# Reshaping a minibinder against a Spirochaeta aurantia protein

A phenylalanine sat in a loop of the target, with side chains from both helices of a 73-residue minibinder gathered around it. The target was the uncharacterized 12.7 kDa protein in the trpE 5' region of Spirochaeta aurantia. The binder's first helix lay across its strands, while the second met its loops.

Target sequence: MATDASYAAFVVDQAGPRLRVRVGRMFGEYALYVDEKVVGFLCDNRTLLKPTDAGREFFENPEIGHPYPGAKDYWVADDVVEEAPRFQDLLRVTAAALPAPKPRKAKTKTPGAQP

Starting binder: QSLAFLNFDYMEQSIVDFYEGKQKELEAEFNAKSAGASPAERARYLAEYDRKLAALDAEVLRRLHEAQKKAQQ

Folding the sequences together gives this model.
């Protein structure tokens, strides 16, 4: 299936002006970025977010989705997306739990330890 | 968060970024070739674009599955 550009625009609008949020195309779906980190995917007009310990408390009984064949479990966040302030907090804590992307230049010399 | 989860997230991010870059390159190639093209030429270039995109999709899925297997080790 695919995700409508209008749905992707809606999700970005719900993320508000304070976060650095964008989408990138992926298999006729979208990858969802916060601060250039992939925090999840938009698939079949639904929002799938990477599960993190910090994000778990935003869900009572998270529905599981898979953004591509064979993917690990992701949390379906459609209910959270409808509540913009709650969605924004979830995006913030999710991005904070993920590793920084590779810098523009080749391998960085920063210490390589993961959080 | 375990190191295995963080490592997979890093690899997944890398692969997704690769896809975005390549998809944009393929789209730009198609747009450039199609500028001023006849309907028959445009149809040929669109078919070429579709084939390349399908090949890209398959390669990226393979890399994602490979990254998941490595993260399980």
């Amino acid at each position: 299936m695919a995700t409508d550009a209008s749905y992707a625009a809606f999700v970005v609008d719900q993320a508000g002006p304070r976060l650095r949020v964008r989408v990138g195309r992926m298999f006729g779906e979208y990858a969802l970025y916060v601060d250039e980190k992939v925090v999840g995917f938009l698939c079949d007009n639904r929002t799938l977010l990477k599960p993190t310990d910090a994000g778990r408390e935003f869900f009572e009984n998270p529905e599981i989705g898979h953004p591509y064949p064979g993917a690990k479990d992701y949390w379906v966040a459609d209910d959270v997306v409808e509540e913009a302030p709650r969605f924004q907090d979830l995006l913030r804590v999710t991005a904070a739990a993920l590793p920084a992307p590779k810098p523009r230049k080749a391998k960085t010399k920063t210490p390589g330890a993961q959080p | 968060q375990s190191l295995a989860f963080l490592n997979f997230d890093y690899m997944e991010q890398s692969i997704v970024d690769f896809y975005e870059g390549k998809q944009k390159e393929l789209e730009a190639e198609f747009n450039a070739k199609s500028a001023g093209a006849s309907p028959a030429e445009r149809a040929r270039y669109l078919a070429e674009y579709d084939r390349k995109l399908a090949a890209l999709d398959a390669e990226v899925l393979r890399r994602l599955h490979e990254a998941q297997k490595k993260a399980q080790q």

Each trial made substitutions in the parent, meaning the best binder up to that point. Every structure and every effect on binding came from computational prediction, with nothing measured.

## Trial 1: Leu61Trp

Leu61, in the binder's second helix, rested against that loop phenylalanine, Phe27, and against target Tyr68. With tryptophan there, the design scored below the parent and was dropped. The ring reached target Tyr68 and Pro69 but left Phe27, and binder His65 lost its hydrogen bond to the Pro69 backbone. Tryptophan was probably too bulky to sit where leucine had.

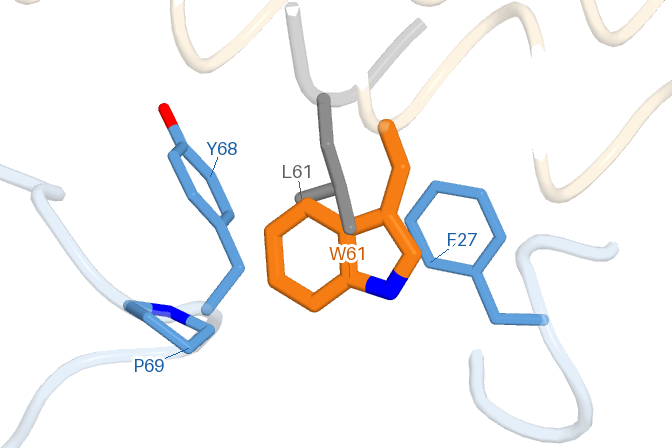
Leu61Trp, with the old side chain in gray, the new one in orange, and target Phe27, Tyr68 and Pro69 in blue. Only one of the repeated predictions is pictured each time, with dashes for its possible hydrogen bonds; a bond that most other predictions lack is treated as absent in the text.

## Trial 2: Asp9Gln

Asp9, in the binder's first helix, formed a salt bridge with target Lys50. Glutamine was expected to enhance affinity, and this design became the parent. Gln9 hydrogen-bonded to Lys50 and lay against it and target Leu98 and Pro99, while binder Gln1 settled onto target Thr52 and Asp53. The longer side chain plausibly kept a polar link while covering more surface.

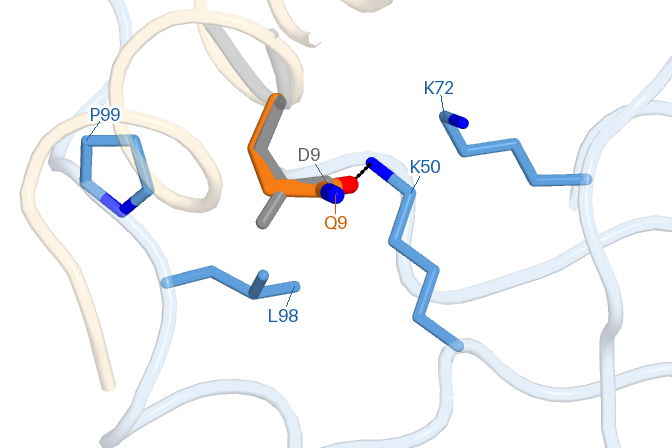
Asp9Gln beside target Lys50, Lys72, Leu98 and Pro99.

## Trial 3: Gln13Tyr/Glu20Asp

In the first helix, Gln13 touched target Lys37 and Val38 and hydrogen-bonded to the backbones of Glu36 and Val38. Binder Glu20 made a salt bridge with target Arg22 and a hydrogen bond to Tyr33. The pair scored about level with the parent, which was retained.

Tyr13 traded the old backbone bonds for one to target Pro99 and added packing against Pro99 and Pro101. Asp20 shifted to target Gly24 and the Arg25 backbone. Gains and losses may have cancelled.

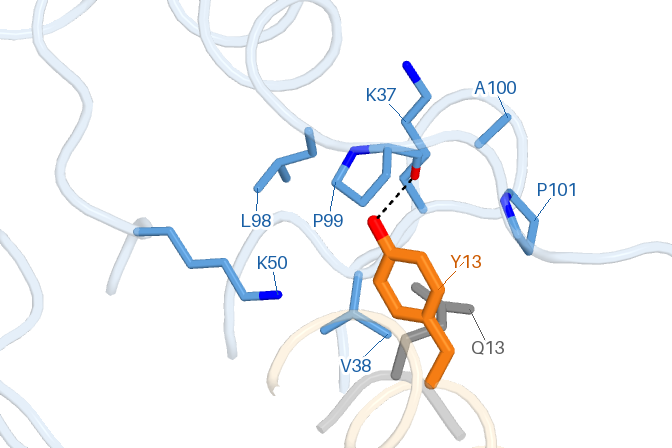
Gln13Tyr among target Lys37, Val38, Pro99 and Pro101.

## Trial 4: Gln1Tyr/Tyr19Trp

Gln1, at the binder's tip, touched target Thr52 and hydrogen-bonded to Asp53. Tyr19, in the first helix, lay along target Arg25, Met26 and Phe27 and bonded to the Phe27 backbone. The design scored far below the parent and was discarded.

Tyr1 only grazed the target, and Trp19 lost both its packing and its hydrogen bond with Phe27. Tryptophan lacks tyrosine's hydroxyl, which could explain the missing bond, but either substitution might have caused the drop.

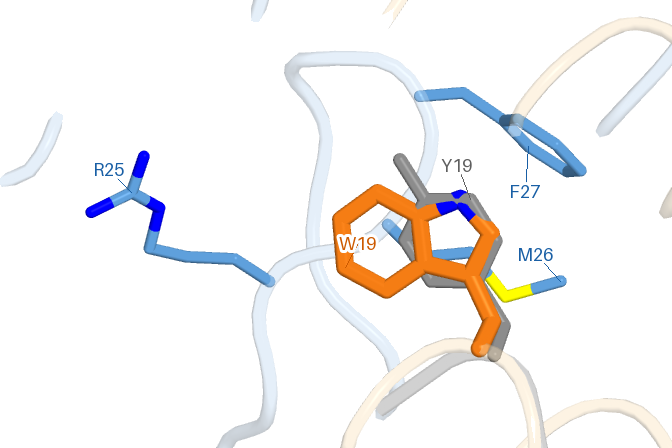
Tyr19Trp against target Arg25, Met26 and Phe27.

## Trial 5: Tyr10Asn

Tyr10, in the first helix, leaned on target Lys102. Asparagine left predicted affinity essentially unchanged, so the parent stayed. Asn10 touched target Pro99 instead, as did binder Leu6. The aromatic ring seemed to contribute little here.

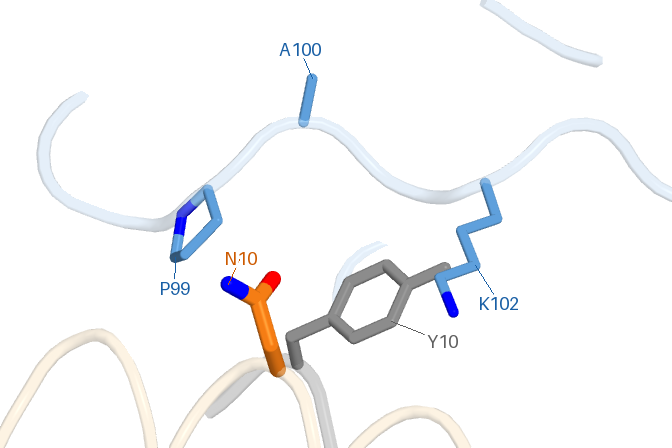
Tyr10Asn near target Pro99, Ala100 and Lys102.

## Trial 6: Glu12Asp/Ala58Asp

Glu12, in the first helix, lay against target Phe41, formed a salt bridge with Lys50 and hydrogen-bonded to Tyr68 and Tyr74. Ala58, in the binder's second helix, had no lasting contact. These substitutions were expected to reduce affinity sharply and were not kept.

The binder could no longer be placed reliably on the target. Aspartate is one carbon shorter than glutamate and may have fallen short of those polar partners, although the new charge at position 58 could also have mattered.

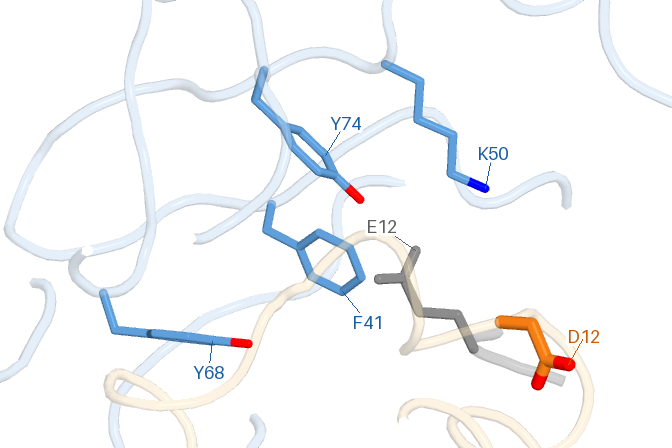
Glu12Asp with target Phe41, Lys50, Tyr68 and Tyr74.

## Trial 7: Glu20Tyr

This substitution put an aromatic ring in place of the binder carboxylate that engaged target Arg22 and Tyr33. It scored below the parent and was set aside. Tyr20 touched only target Gly24, and neighbouring binder Tyr19 lost its bond to the Phe27 backbone. Since aspartate had been tolerated alongside Gln13Tyr even without the salt bridge, the cost may have come from lost negative charge or added bulk.

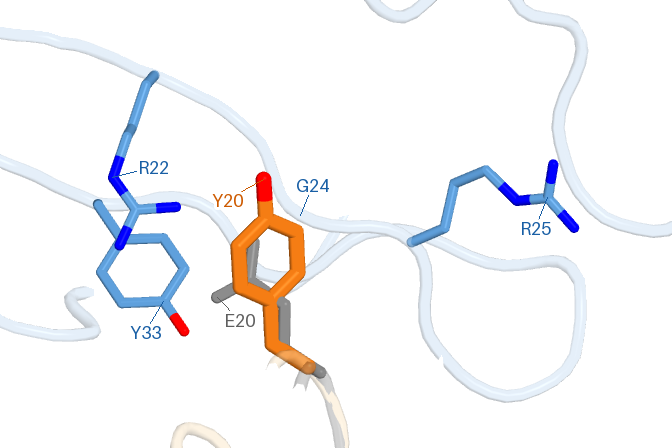
Glu20Tyr near target Arg22, Gly24, Arg25 and Tyr33.

## Trial 8: Gln1Asn/Val16Ile

Binder Gln1 met target Thr52 and Asp53, while Val16, in the first helix, sat on a hydrophobic patch of target Met26, Val38 and Phe41. The pair was expected to reduce affinity, and the parent stood.

Both new residues kept the same partners, but binder Asp17 lost its bond to target Tyr33, and binder Tyr19 left target Arg25. Isoleucine's extra carbon may have nudged the helix, though its effect was not separated from that of Asn1.

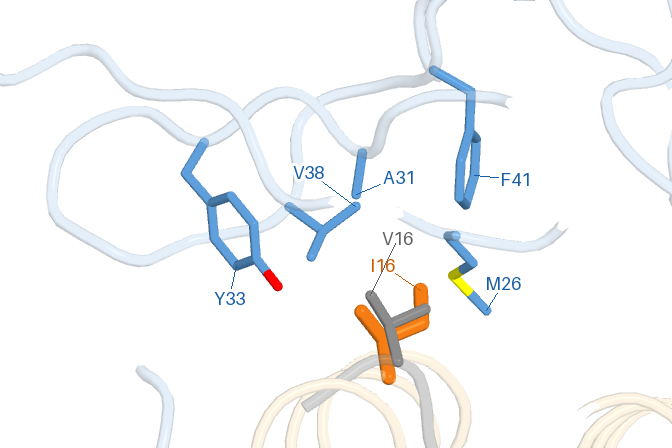
Val16Ile against target Met26, Val38 and Phe41.

## Trial 9: Phe5Trp/Glu12Asp

Phe5, early in the first helix, touched target Thr52, and binder Glu12 linked target Lys50, Tyr68 and Tyr74. The variant scored far below the parent and was dropped. No dependable bound arrangement emerged. The resemblance to trial 6 cast suspicion on the shared aspartate.

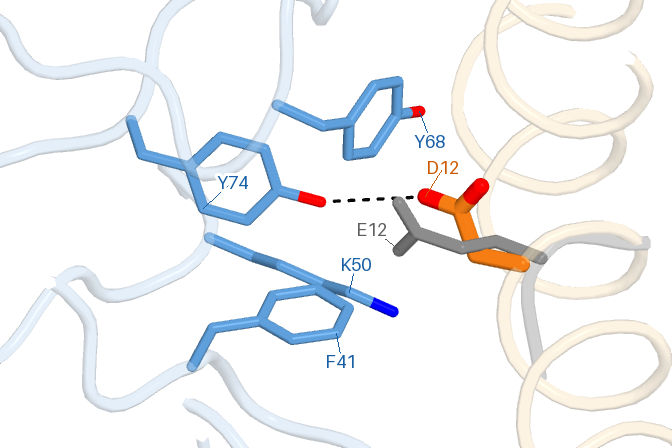
Glu12Asp beside target Phe41, Lys50, Tyr68 and Tyr74.

## Trial 10: Asp17Pro/Glu20Lys

Asp17 and Glu20, a turn apart on the first helix, both hydrogen-bonded to target Tyr33, and Glu20 also paired with target Arg22. Replacing them was expected to reduce affinity greatly, so neither change was kept.

The binder's position became too uncertain to assign contacts. Proline tends to break helices, and lysine would bring a positive charge toward Arg22, so either could have been responsible.

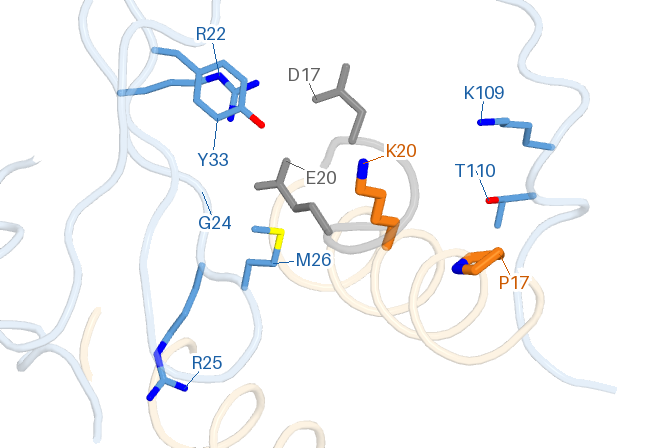
Asp17Pro/Glu20Lys near target Arg22, Arg25, Met26 and Tyr33.

## Trial 11: Asp17Leu/Gln68Glu

Binder Asp17 bonded to target Tyr33. Gln68, late in the second helix, touched target Ala71 and bonded to the backbones of Gly70 and Lys72. The result was roughly a tie, and the parent remained.

Leu17 rested against Tyr33, while Glu68 formed a salt bridge with Lys72. Each exchanged hydrogen bonding for another kind of contact, perhaps of similar worth.

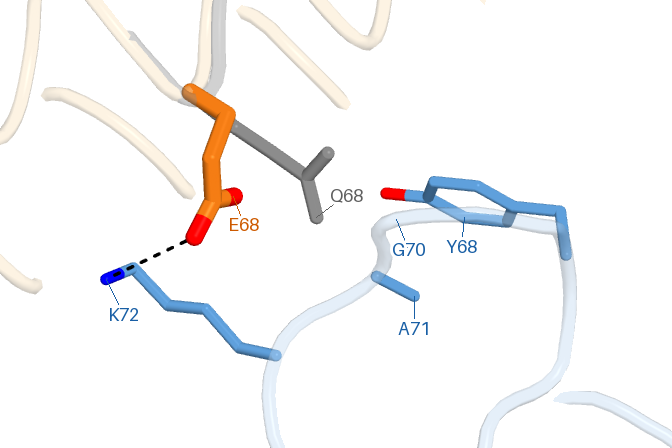
Gln68Glu beside target Tyr68, Gly70, Ala71 and Lys72.

## Trial 12: Val60Ile/Gln68Met

In the second helix, Val60 touched target Phe27, and Gln68 held the backbone of target Gly70 and Lys72. The pair probably scored below the parent and was not adopted.

Ile60 still met Phe27, while Met68 touched the same loop without hydrogen bonds. Unlike glutamate, methionine offered no salt bridge in exchange, a possible cost, though the larger isoleucine could also have contributed.

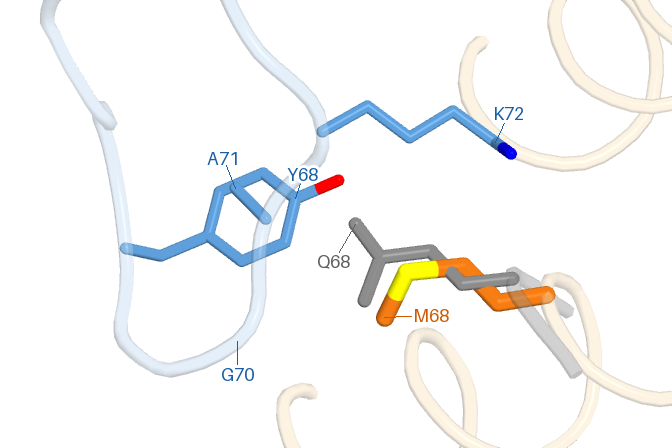
Gln68Met with target Tyr68, Gly70, Ala71 and Lys72.

## Trial 13: Gln1Lys/Leu64Tyr

Binder Gln1 contacted target Thr52 and Asp53, and Leu64, in the second helix, leaned on target Tyr68. This design scored far below the parent and was discarded.

Lys1 formed a salt bridge with Asp53, and Tyr64 touched target Met26 as well as Tyr68. Contacts shifted along the first helix, where Phe5 left target Thr52 and Asp17 lost its bond to target Tyr33. These changes did not clearly explain so large a drop.

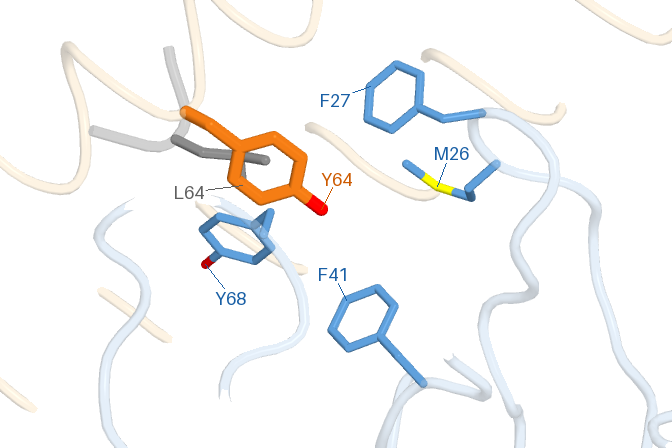
Leu64Tyr among target Met26, Phe27, Phe41 and Tyr68.

## Trial 14: Glu12Asp/Val60Met

Binder Glu12 joined target Lys50, Tyr68 and Tyr74, while binder Val60 rested on target Phe27. The substitutions were expected to reduce affinity steeply, and the parent was kept.

Again there was no trustworthy placement. Glu12Asp had now given this result with three different companions, strongly suggesting that glutamate's reach mattered, although the substitution was never tried alone.

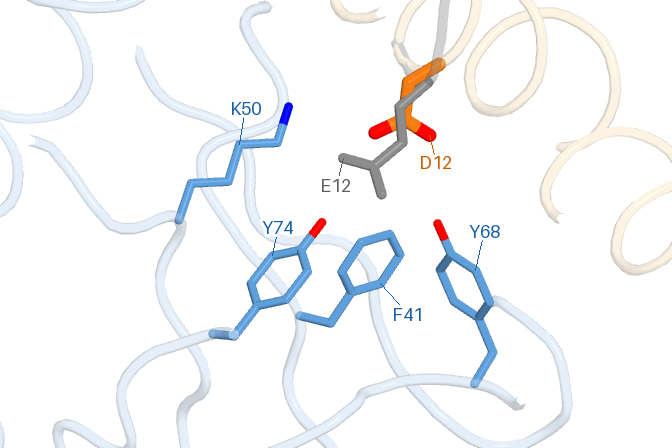
Glu12Asp near target Phe41, Lys50, Tyr68 and Tyr74.

## Trial 15: Ser14Gln/Asp17Tyr

On the first helix, Ser14 had no consistent partner and Asp17 hydrogen-bonded to target Tyr33. The pair scored above the parent and replaced it.

Gln14 reached target Lys102. Tyr17 lay against target Tyr33 and Pro101 and bonded to the Glu36 backbone, while binder Gln13 switched a backbone bond from Glu36 to target Pro99. The larger side chains probably broadened the interface, but their separate contributions were unknown.

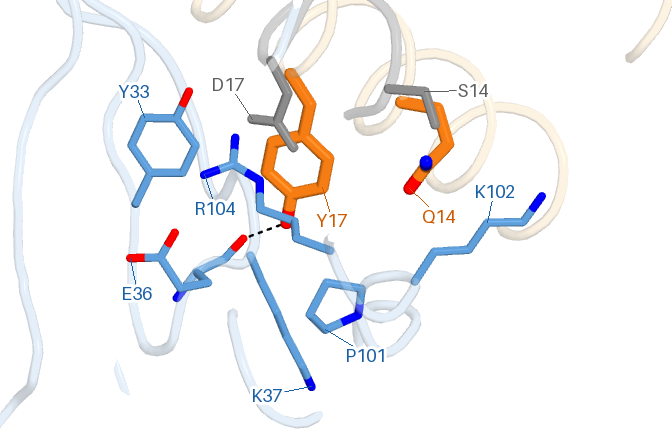
Ser14Gln/Asp17Tyr beside target Tyr33, Glu36, Pro101 and Lys102.

## Trial 16: Phe5Trp/Gln13Asp

In this parent, Phe5 touched target Pro51 and Thr52. Binder Gln13 met target Lys37 and Val38 and bonded to the Val38 and Pro99 backbones. The pair was expected to enhance affinity slightly and was carried forward.

Trp5 spanned target Thr52 and Leu98. Asp13 kept the Val38 bond and gained a salt bridge with target Arg104. Binder Tyr17, however, lost its contacts with target Tyr33, Glu36 and Pro101, which may have limited the gain. Tolerance of Trp5 here further implicated Glu12Asp in trial 9.

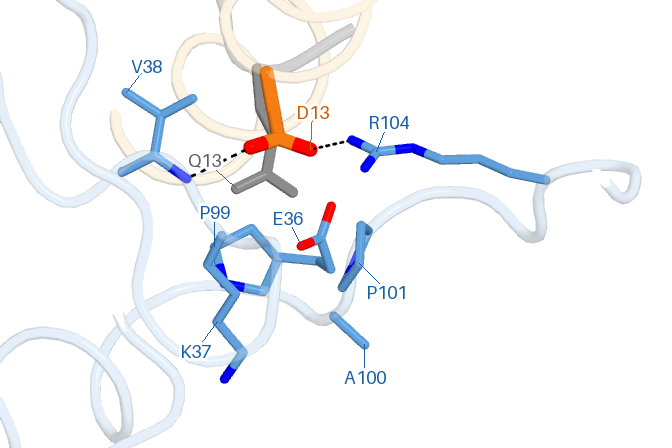
Gln13Asp among target Lys37, Val38, Pro99 and Arg104.

## Trial 17: Glu20Met/Glu25Trp

Binder Glu20 engaged target Arg22, Gly24 and Tyr33, while Glu25, farther along the first helix, had no stable contact. The design scored far below the parent and was dropped.

Met20 lay against target Gly24, Arg25, Met26 and Tyr33 without the former polar bonds, and Trp25 touched target Thr110 and Pro111. Binder Tyr19 lost its packing against Arg25 and Phe27. As in trial 7, removing the acid at position 20 may have unsettled its neighbour, though Trp25 could have shared the blame.

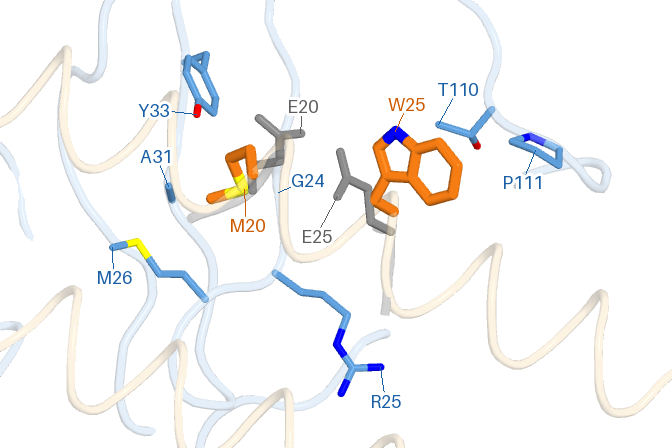
Glu20Met/Glu25Trp with target Gly24, Arg25, Met26, Tyr33, Thr110 and Pro111.

## The final design

The best design came from trial 16 and carried Phe5Trp/Asp9Gln/Gln13Asp/Ser14Gln/Asp17Tyr. It scored far above the starting binder, and its interface was predicted with confidence.

Final binder: QSLAWLNFQYMEDQIVYFYEGKQKELEAEFNAKSAGASPAERARYLAEYDRKLAALDAEVLRRLHEAQKKAQQ

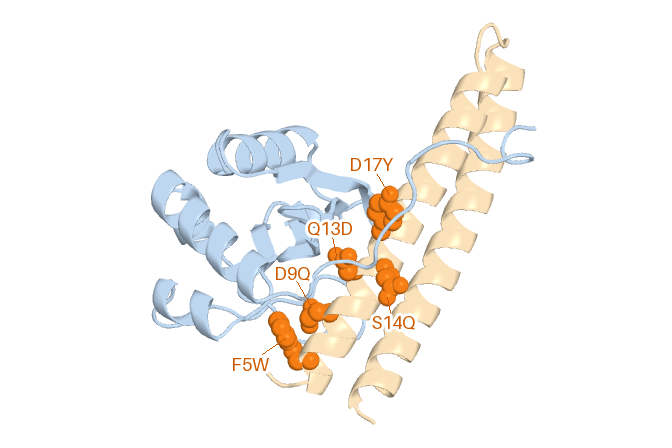
The final complex, with the target in pale blue, the binder in pale orange and the side chains that differ from the start as orange spheres.

## What this target wanted from a binder

The predictions favored glutamate at binder position 12, long enough to reach target Lys50, Tyr68 and Tyr74. Beside it they preferred glutamine to aspartate at 9, the only gain traced to a single substitution. They also favored an acid at 20, near target Arg22 and Tyr33.

The best design kept compact hydrophobic side chains, with Val16 on target Met26, Val38 and Phe41, and with Val60, Leu61 and Leu64 around target Phe27. Binder Tyr19 added both packing and a backbone hydrogen bond there. Further predicted gains came in pairs facing the target loop from Leu98 to Arg104: Gln14 with Tyr17 and, slightly, Trp5 with Asp13. Position 10 appeared more forgiving.

The predictions argued against shortening Glu12, removing the acid at 20 or putting tryptophan at 61. Proline at 17 and larger side chains at 16, 19 and 64 also looked unfavorable, though each was seen only alongside another substitution.